# Side-chain changes in a nanobody designed against an Rrf2 family regulator

The target is an Rrf2 family transcriptional regulator from Bacteroidota.

Target sequence: MNARFQIAVHILTLLYHANGEVYSSDFISGSVNANPALIRKELSNLRKHGLIESKEGKTGGYTLSKSAGLITLADIYNAVKPASPLGLAKNQPHPECLVGKQVNKHISVLYQDIDHNITQQLDSITLADFGKKFA

Starting nanobody, numbered sequentially along the chain: QVQLQESGGGLVQAGGSLRLSCAASGRTFSEFDIAWFRQTPGKEREFVAAIKAKDGSILYADSVKGRLTISRGNAKNTVSLQMNVLKPDDTAVYYCAALMLRDGKVYYYWGQGTQVTVSS

Predicted complex (target, then binder):
Amino acid sequence: MNARFQIAVHILTLLYHANGEVYSSDFISGSVNANPALIRKELSNLRKHGLIESKEGKTGGYTLSKSAGLITLADIYNAVKPASPLGLAKNQPHPECLVGKQVNKHISVLYQDIDHNITQQLDSITLADFGKKFA
Amino acid sequence: QVQLQESGGGLVQAGGSLRLSCAASGRTFSEFDIAWFRQTPGKEREFVAAIKAKDGSILYADSVKGRLTISRGNAKNTVSLQMNVLKPDDTAVYYCAALMLRDGKVYYYWGQGTQVTVSS
């Protein structure tokens, strides 16, 4: 299951409520209550996708890279989703099985539609909108 | 590398309308998220509205939803902000911004700003 989405949303919600303060990876790891190495890996990924930035200096750590009103839950989902969110079978159908060939074709189209619908729904929710629920 | 010019600001009575425009020179808007911000004296710039580069999706701050509309202009490299039912609280300098991700850092390219004043 996509635990990374929930973790990424948690990280970004913390940074939203930090209100410009810099939070360390250790503080974030403690709040999320997850493996620090996992959290550092996710922070690196979120920075690569332009959702957070690192700060150097006395209190090194992380902040949001742009206004929470400019970050959607779809941006977060896209930063952490696998290439195929529902997975695809690795097997090839038997070459003589017409049903197997048609199943693969129609499942591919169905999965693309589902991914599109998920993204559309999440694209309507900004981090700012979501974060206000925790005030 | 990219220069932004806002226009369309001015004085308007409460309940009135204004249309702001942002034009880019030097480069096309296609690589940038384009956003409007506003600032009153003594406060930080506040996000107002944006058009995302990736898919053209449009975002609004809660304080302006239903009253302001961001859109692309007819000419390439323009973005407009239609402002309706203006309130005195909307008085601010409005800035157009282009945002670009480079090497894991988001860069802002700001226009000079245009003053909007809403009288009661």

All structures and changes in binding described here are computed predictions, and none has been confirmed by measurement.

## 1. L59A/L99I/G104A

The binder's L59, in CDR2, rests against target L70 and T72. In CDR3, L99 lies against target K66, and G104 grazes target R47 and I52. The predicted effect of L59A/L99I/G104A on binding is strongly negative. No reliable complex emerges, and the starting design remains the current lead. Alanine may leave a hydrophobic gap over target L70, but the three changes cannot be separated.

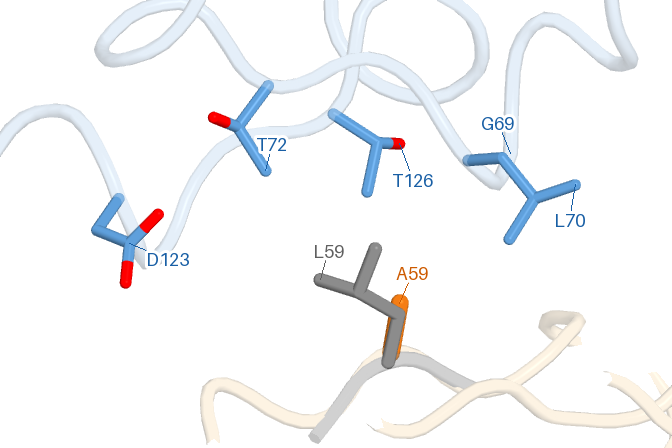
L59A overlaid on the earlier pose near target L70 and T72, with the old side chain gray, the new one orange and target residues blue. These views use one predicted model apiece and draw its polar contacts as dashes; only those that persist from model to model count as bonds in the text.

## 2. Y108L

Y108, in the binder's CDR3, only brushes the target loop S65, K66 and S67. If the binder undergoes Y108L, its complex is predicted to form far less readily. The model cannot place it with confidence. Such light contacts do not explain the loss, although a flat ring may support CDR3 in a way that leucine cannot.

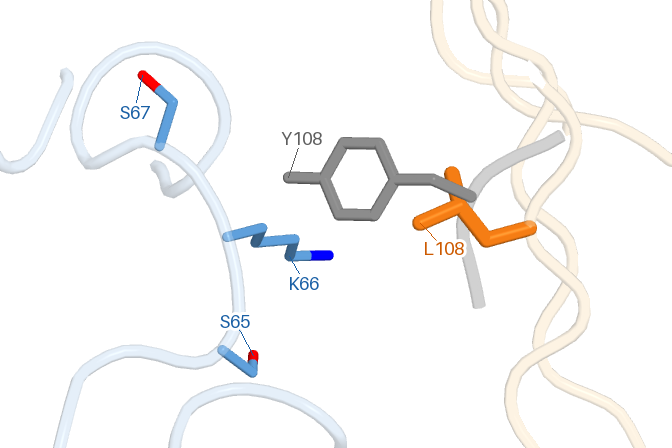
Y108L overlaid on the earlier pose, beside target S65, K66 and S67.

## 3. A35G/S57R/Y108F

The binder's A35, in CDR1, skims target L70, while S57 in CDR2 hydrogen-bonds to target D123 and Y108 borders the target's S65 loop. The predicted binding outlook for A35G/S57R/Y108F is very poor. The binding mode becomes uncertain. Glycine could loosen the strand it occupies, and phenylalanine lacks the tyrosine hydroxyl, but neither is tested alone.

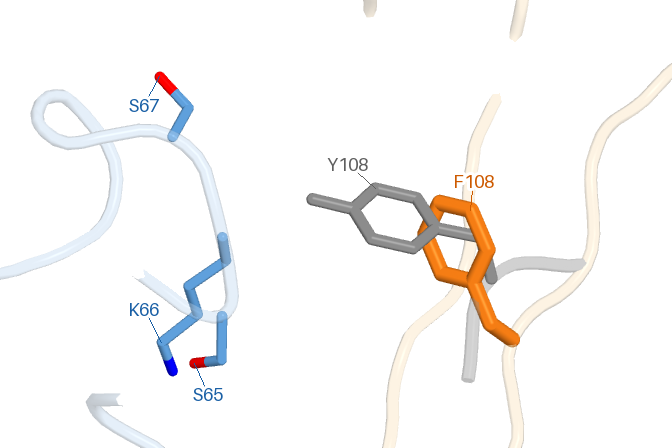
Y108F overlaid on the earlier pose, next to target S65, K66 and S67.

## 4. A50I/D103N/G104Y

A50, in the binder's CDR2, lightly touches target L70. In CDR3, D103 forms a backbone hydrogen bond with target R47, which G104 also grazes. If A50I/D103N/G104Y is made, the binder is expected to bind much worse. Without a dependable structure, crowding by the larger side chains and loss of negative charge near target R47 are both possible causes.

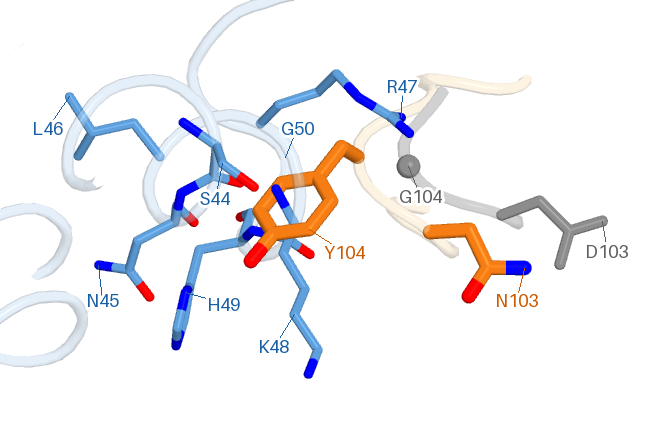
D103N and G104Y overlaid on the earlier pose, near target R47, K48 and H49.

## 5. S57I/L101D/Y108F

The binder's S57 hydrogen-bonds to target D123, L101 in CDR3 covers target H49 and G50, and Y108 lies at the edge of the target's S65 loop. Modelling S57I/L101D/Y108F suggests far poorer binding, and no convincing pose is found. Isoleucine cannot supply the serine's hydrogen bond, and aspartate puts a charge where leucine made a nonpolar contact. Either could contribute.

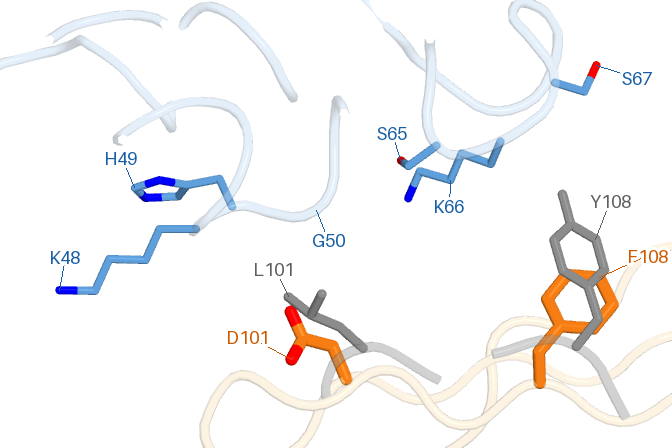
L101D and Y108F overlaid on the earlier pose, with target H49, G50, S65 and K66.

## 6. S57R

Here the binder's S57, the hydrogen-bond partner of target D123, is changed alone. From what the model says, S57R likely enhances binding, and this design becomes the current lead.

The arginine forms a salt bridge with target D123, packs against it and hydrogen-bonds to its backbone. A long, positive side chain appears to suit this acidic helix residue, and may also offset the repulsion between it and binder D55. The loss in design 3 therefore probably involved A35G, Y108F or the combination.

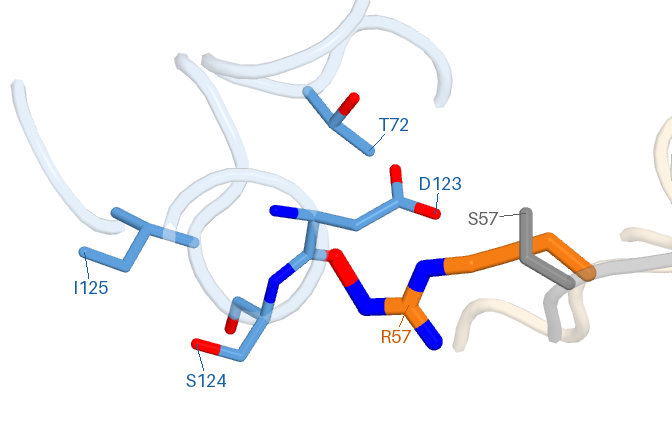
S57R beside target T72, D123 and S124.

## 7. T28G

T28, in the binder's CDR1, has no persistent contact with the target. The predicted effect of T28G on binding is about neutral. Glycine makes no steady contact either, as expected for a position outside the interface. The current lead keeps its threonine.

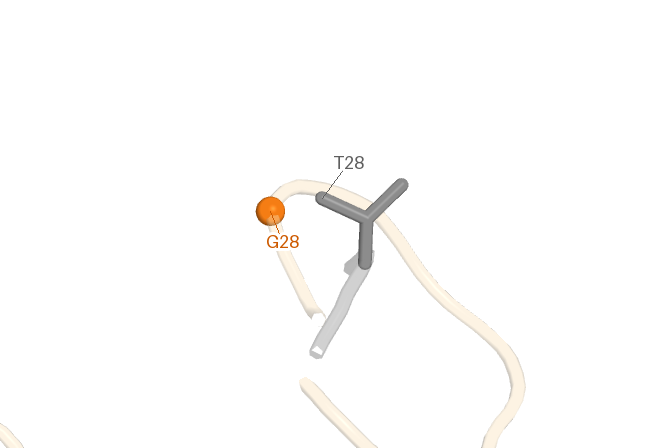
T28G, with no target residue close enough to be drawn.

## 8. L59Y/D103V/G104N

In the current lead, binder L59 sits on target L70 and T72. D103 and G104 just reach target R47, and G104 also skims target K48 and I52. With L59Y/D103V/G104N, the complex is predicted to form much less readily. Its geometry is uncertain. Tyrosine may be too large for the leucine's site, though the two CDR3 changes could equally be responsible.

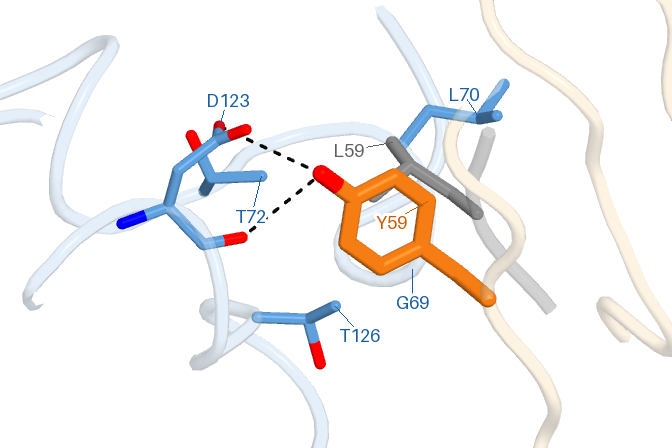
L59Y near target G69, L70 and T72.

## 9. K52G/D55P/L99F

The binder's K52, in CDR2, forms a salt bridge with target D75 and a hydrogen bond to the backbone of target L70, despite lying near the positive target K66. Binder D55 is close to the like-charged target D123, and L99 contacts target K66. The computed outlook for K52G/D55P/L99F is strongly negative, with no trustworthy pose. Glycine can make neither of the lysine's bonds, and proline may distort CDR2, which could outweigh any relief of charge repulsion.

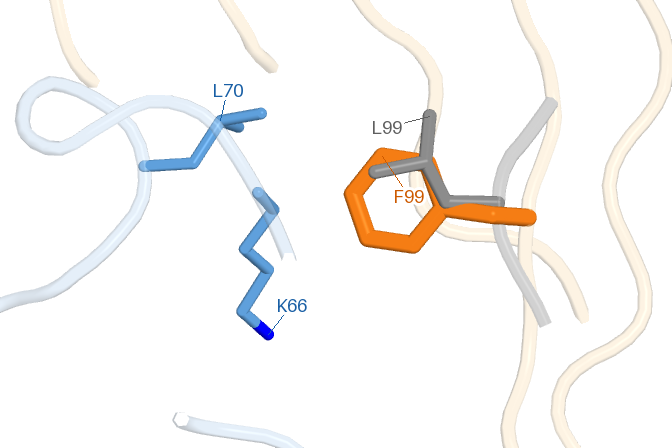
L99F overlaid on the earlier pose, near target K66 and L70.

## 10. G104E

The binder's G104 makes only glancing contact with target R47, K48 and I52. If G104E is made in the current lead, the binder is predicted to bind far worse. The model settles on no clear complex. Charge does not explain this, since glutamate should complement the target's arginine and lysine. The loop may accommodate it poorly in this particular sequence.

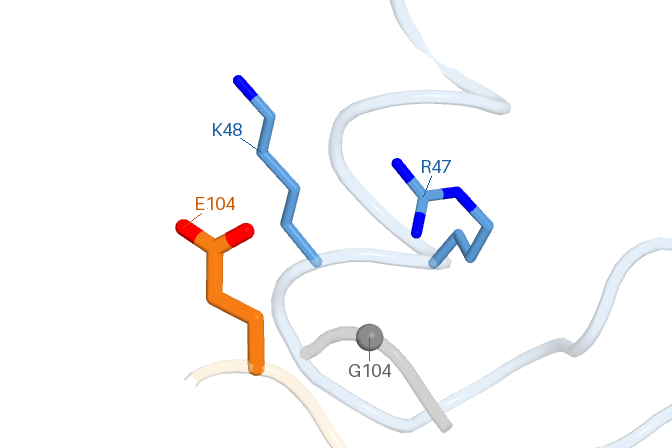
G104E overlaid on the earlier pose, beside target R47 and K48.

## 11. A35S/D55Q/D103G

Binder A35 brushes target L70, D55 lies near the acidic target D123, and D103 grazes target R47. The calculation for A35S/D55Q/D103G suggests much poorer binding and gives no reliable placement. Glutamine should remove a repulsion, so the contacts offer little explanation. Effects on the binder's own conformation are possible.

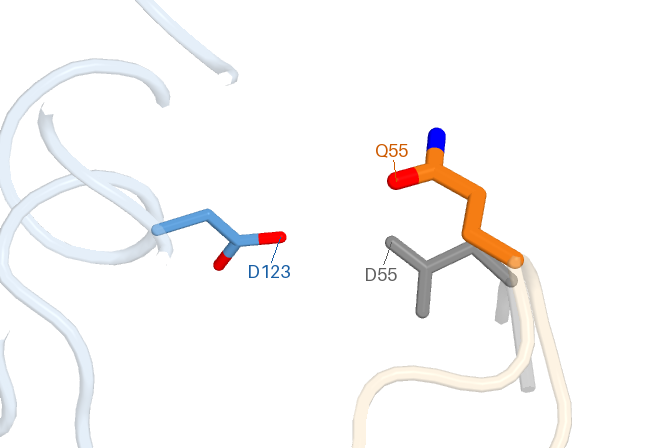
D55Q overlaid on the earlier pose, near target D123.

## 12. Y108H

In the current lead, binder Y108 packs against target K66. According to the model, Y108H likely strengthens binding, and it joins S57R in the current lead.

Histidine keeps the contact with target K66, and the binder's framework residue F37 now meets target L70. A smaller ring may let this face of the nanobody settle closer. Since leucine fared badly here in design 2, flatness or polarity seems to matter as well as size.

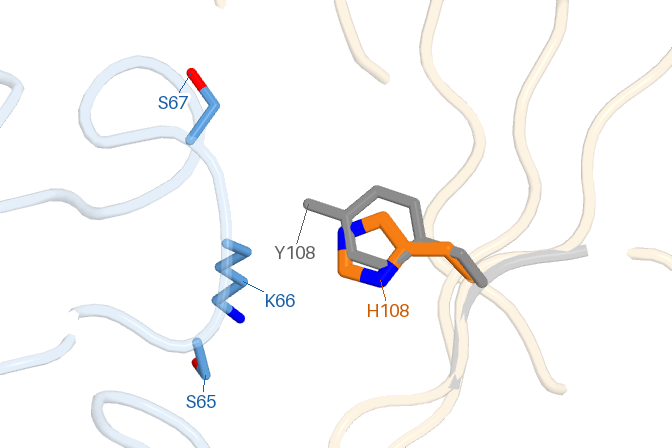
Y108H alongside target S65, K66 and S67.

## 13. L99F

The binder's L99, which rests on target K66, is now changed alone. The predicted effect of L99F on binding is strongly negative, so the current lead stands.

Phenylalanine packs against target L70 instead. Binder H108 gains a hydrogen bond to the backbone of target S65 but loses its packing on target K66. The bulky ring probably disturbs the fit around that lysine, and the new contacts do not appear to compensate.

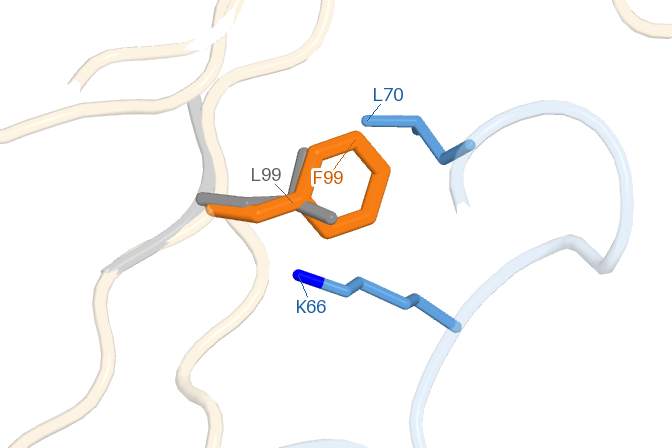
L99F near target K66 and L70.

## 14. K52R/R57N/G104N

Binder K52 bonds to target D75 and the backbone of target L70, R57 pairs with target D123, and G104 skims target R47. If the binder undergoes K52R/R57N/G104N, its complex is expected to form far less readily. No well-defined pose results. Asparagine at 57 gives up the positive charge, and arginine at 52 may not reproduce the lysine's geometry, but their effects are not isolated.

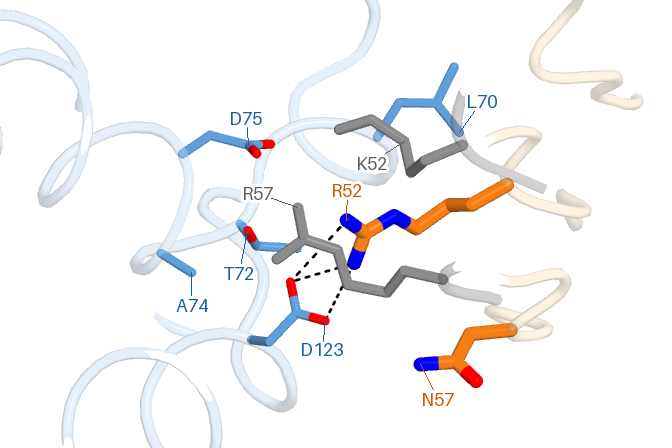
K52R and R57N near target L70, D75 and D123.

## 15. G104F

Binder G104 still has only a faint contact with target R47. The predicted binding outlook for G104F is roughly neutral, and the change is not carried forward. The ring lies against target K48 with no evident benefit. Position 104 can apparently accept a large side chain, so bulk alone is unlikely to explain design 10.

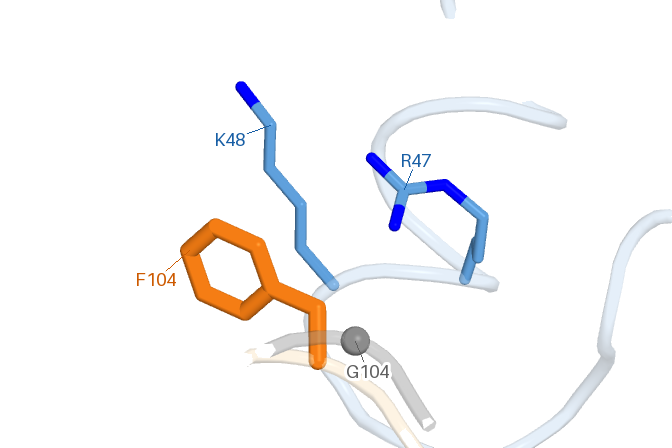
G104F beside target R47 and K48.

## 16. R57D/L59Y/L101W

Binder R57 forms its salt bridge with target D123, L59 covers target L70 and T72, and L101 lies on target H49 and G50. If R57D/L59Y/L101W is made, the binder is predicted to bind much worse. The pose is again uncertain. Aspartate would face another acid, and both aromatic residues may crowd surfaces that leucine fits.

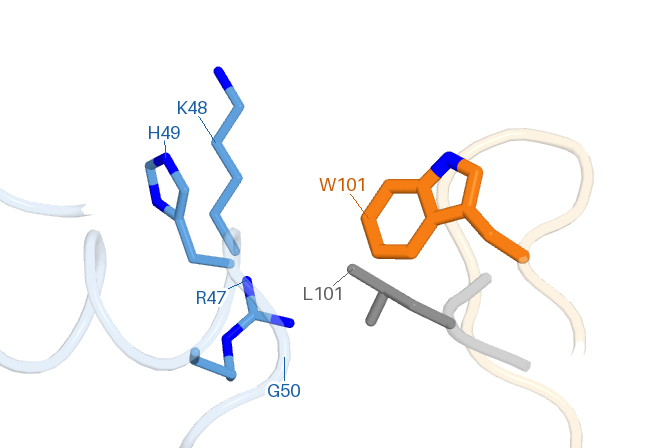
L101W overlaid on the earlier pose, near target H49 and G50.

## 17. R57K/L99I/G104E

Binder R57 packs and pairs with target D123, L99 rests on target K66, and G104 grazes target R47. Modelling R57K/L99I/G104E suggests better binding, and all three changes enter the current lead.

Lysine still packs on target D123, although without the salt bridge. Isoleucine contacts target L70, while binder A35, F37 and A50 lose their packing on that residue. Glutamate forms a salt bridge with target R47 and lies against target K48, a natural match for this basic patch.

No single change can be credited. G104E alone was strongly unfavorable in design 10, so its value seems to depend on context, perhaps on I99 or H108 repositioning CDR3. Phenylalanine at 99 also reached target L70 and fared badly, so side-chain shape probably matters more than that contact itself.

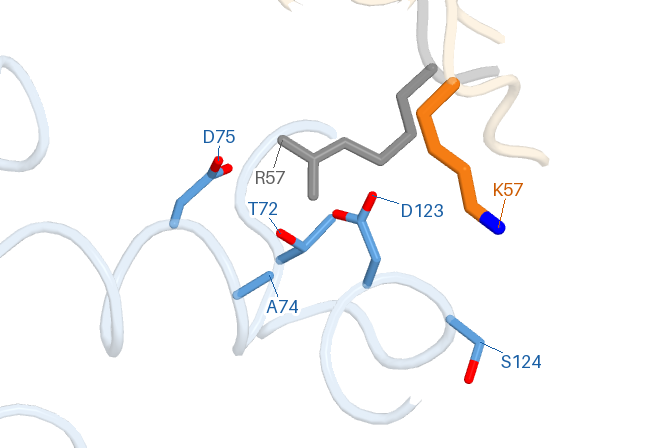
R57K near target T72, D75 and D123.

## What the predictions favor for this target

Design 17 is the best overall. It differs from the start by S57K/L99I/G104E/Y108H, has a confidently modelled interface and is predicted to bind far better.

Final sequence: QVQLQESGGGLVQAGGSLRLSCAASGRTFSEFDIAWFRQTPGKEREFVAAIKAKDGKILYADSVKGRLTISRGNAKNTVSLQMNVLKPDDTAVYYCAAIMLRDEKVYHYWGQGTQVTVSS

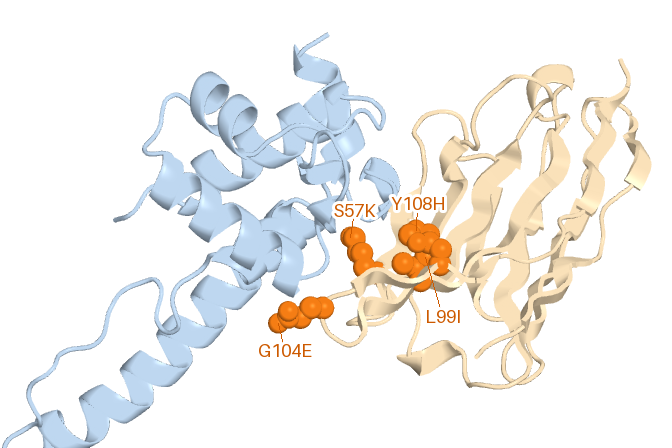
The final complex, with the target pale blue, the binder pale orange and side chains that differ from the start shown as orange spheres.

The predictions favor a nonpolar surface around target L70, supplied by binder F47, L59 and I99. Binder L101 and V106 extend the packing over target H49, G50 and S65, and F37 meets target S67. At position 108, histidine is preferred to tyrosine against target K66.

Complementary charges surround this center. Binder D33 pairs with target K66, K52 with target D75, and framework D62 with target K132, although none of these is tested in isolation. Position 57 favors a long, basic side chain facing target D123. Glutamate at 104 can engage target R47, but is favorable only as part of the final combination.

The clearest changes to avoid are phenylalanine at 99 and leucine at 108, each strongly unfavorable alone. Replacing binder A35, A50, K52, D55, L59, L101 or D103 also accompanies large predicted losses, but always alongside other changes, so the case for keeping each is less certain.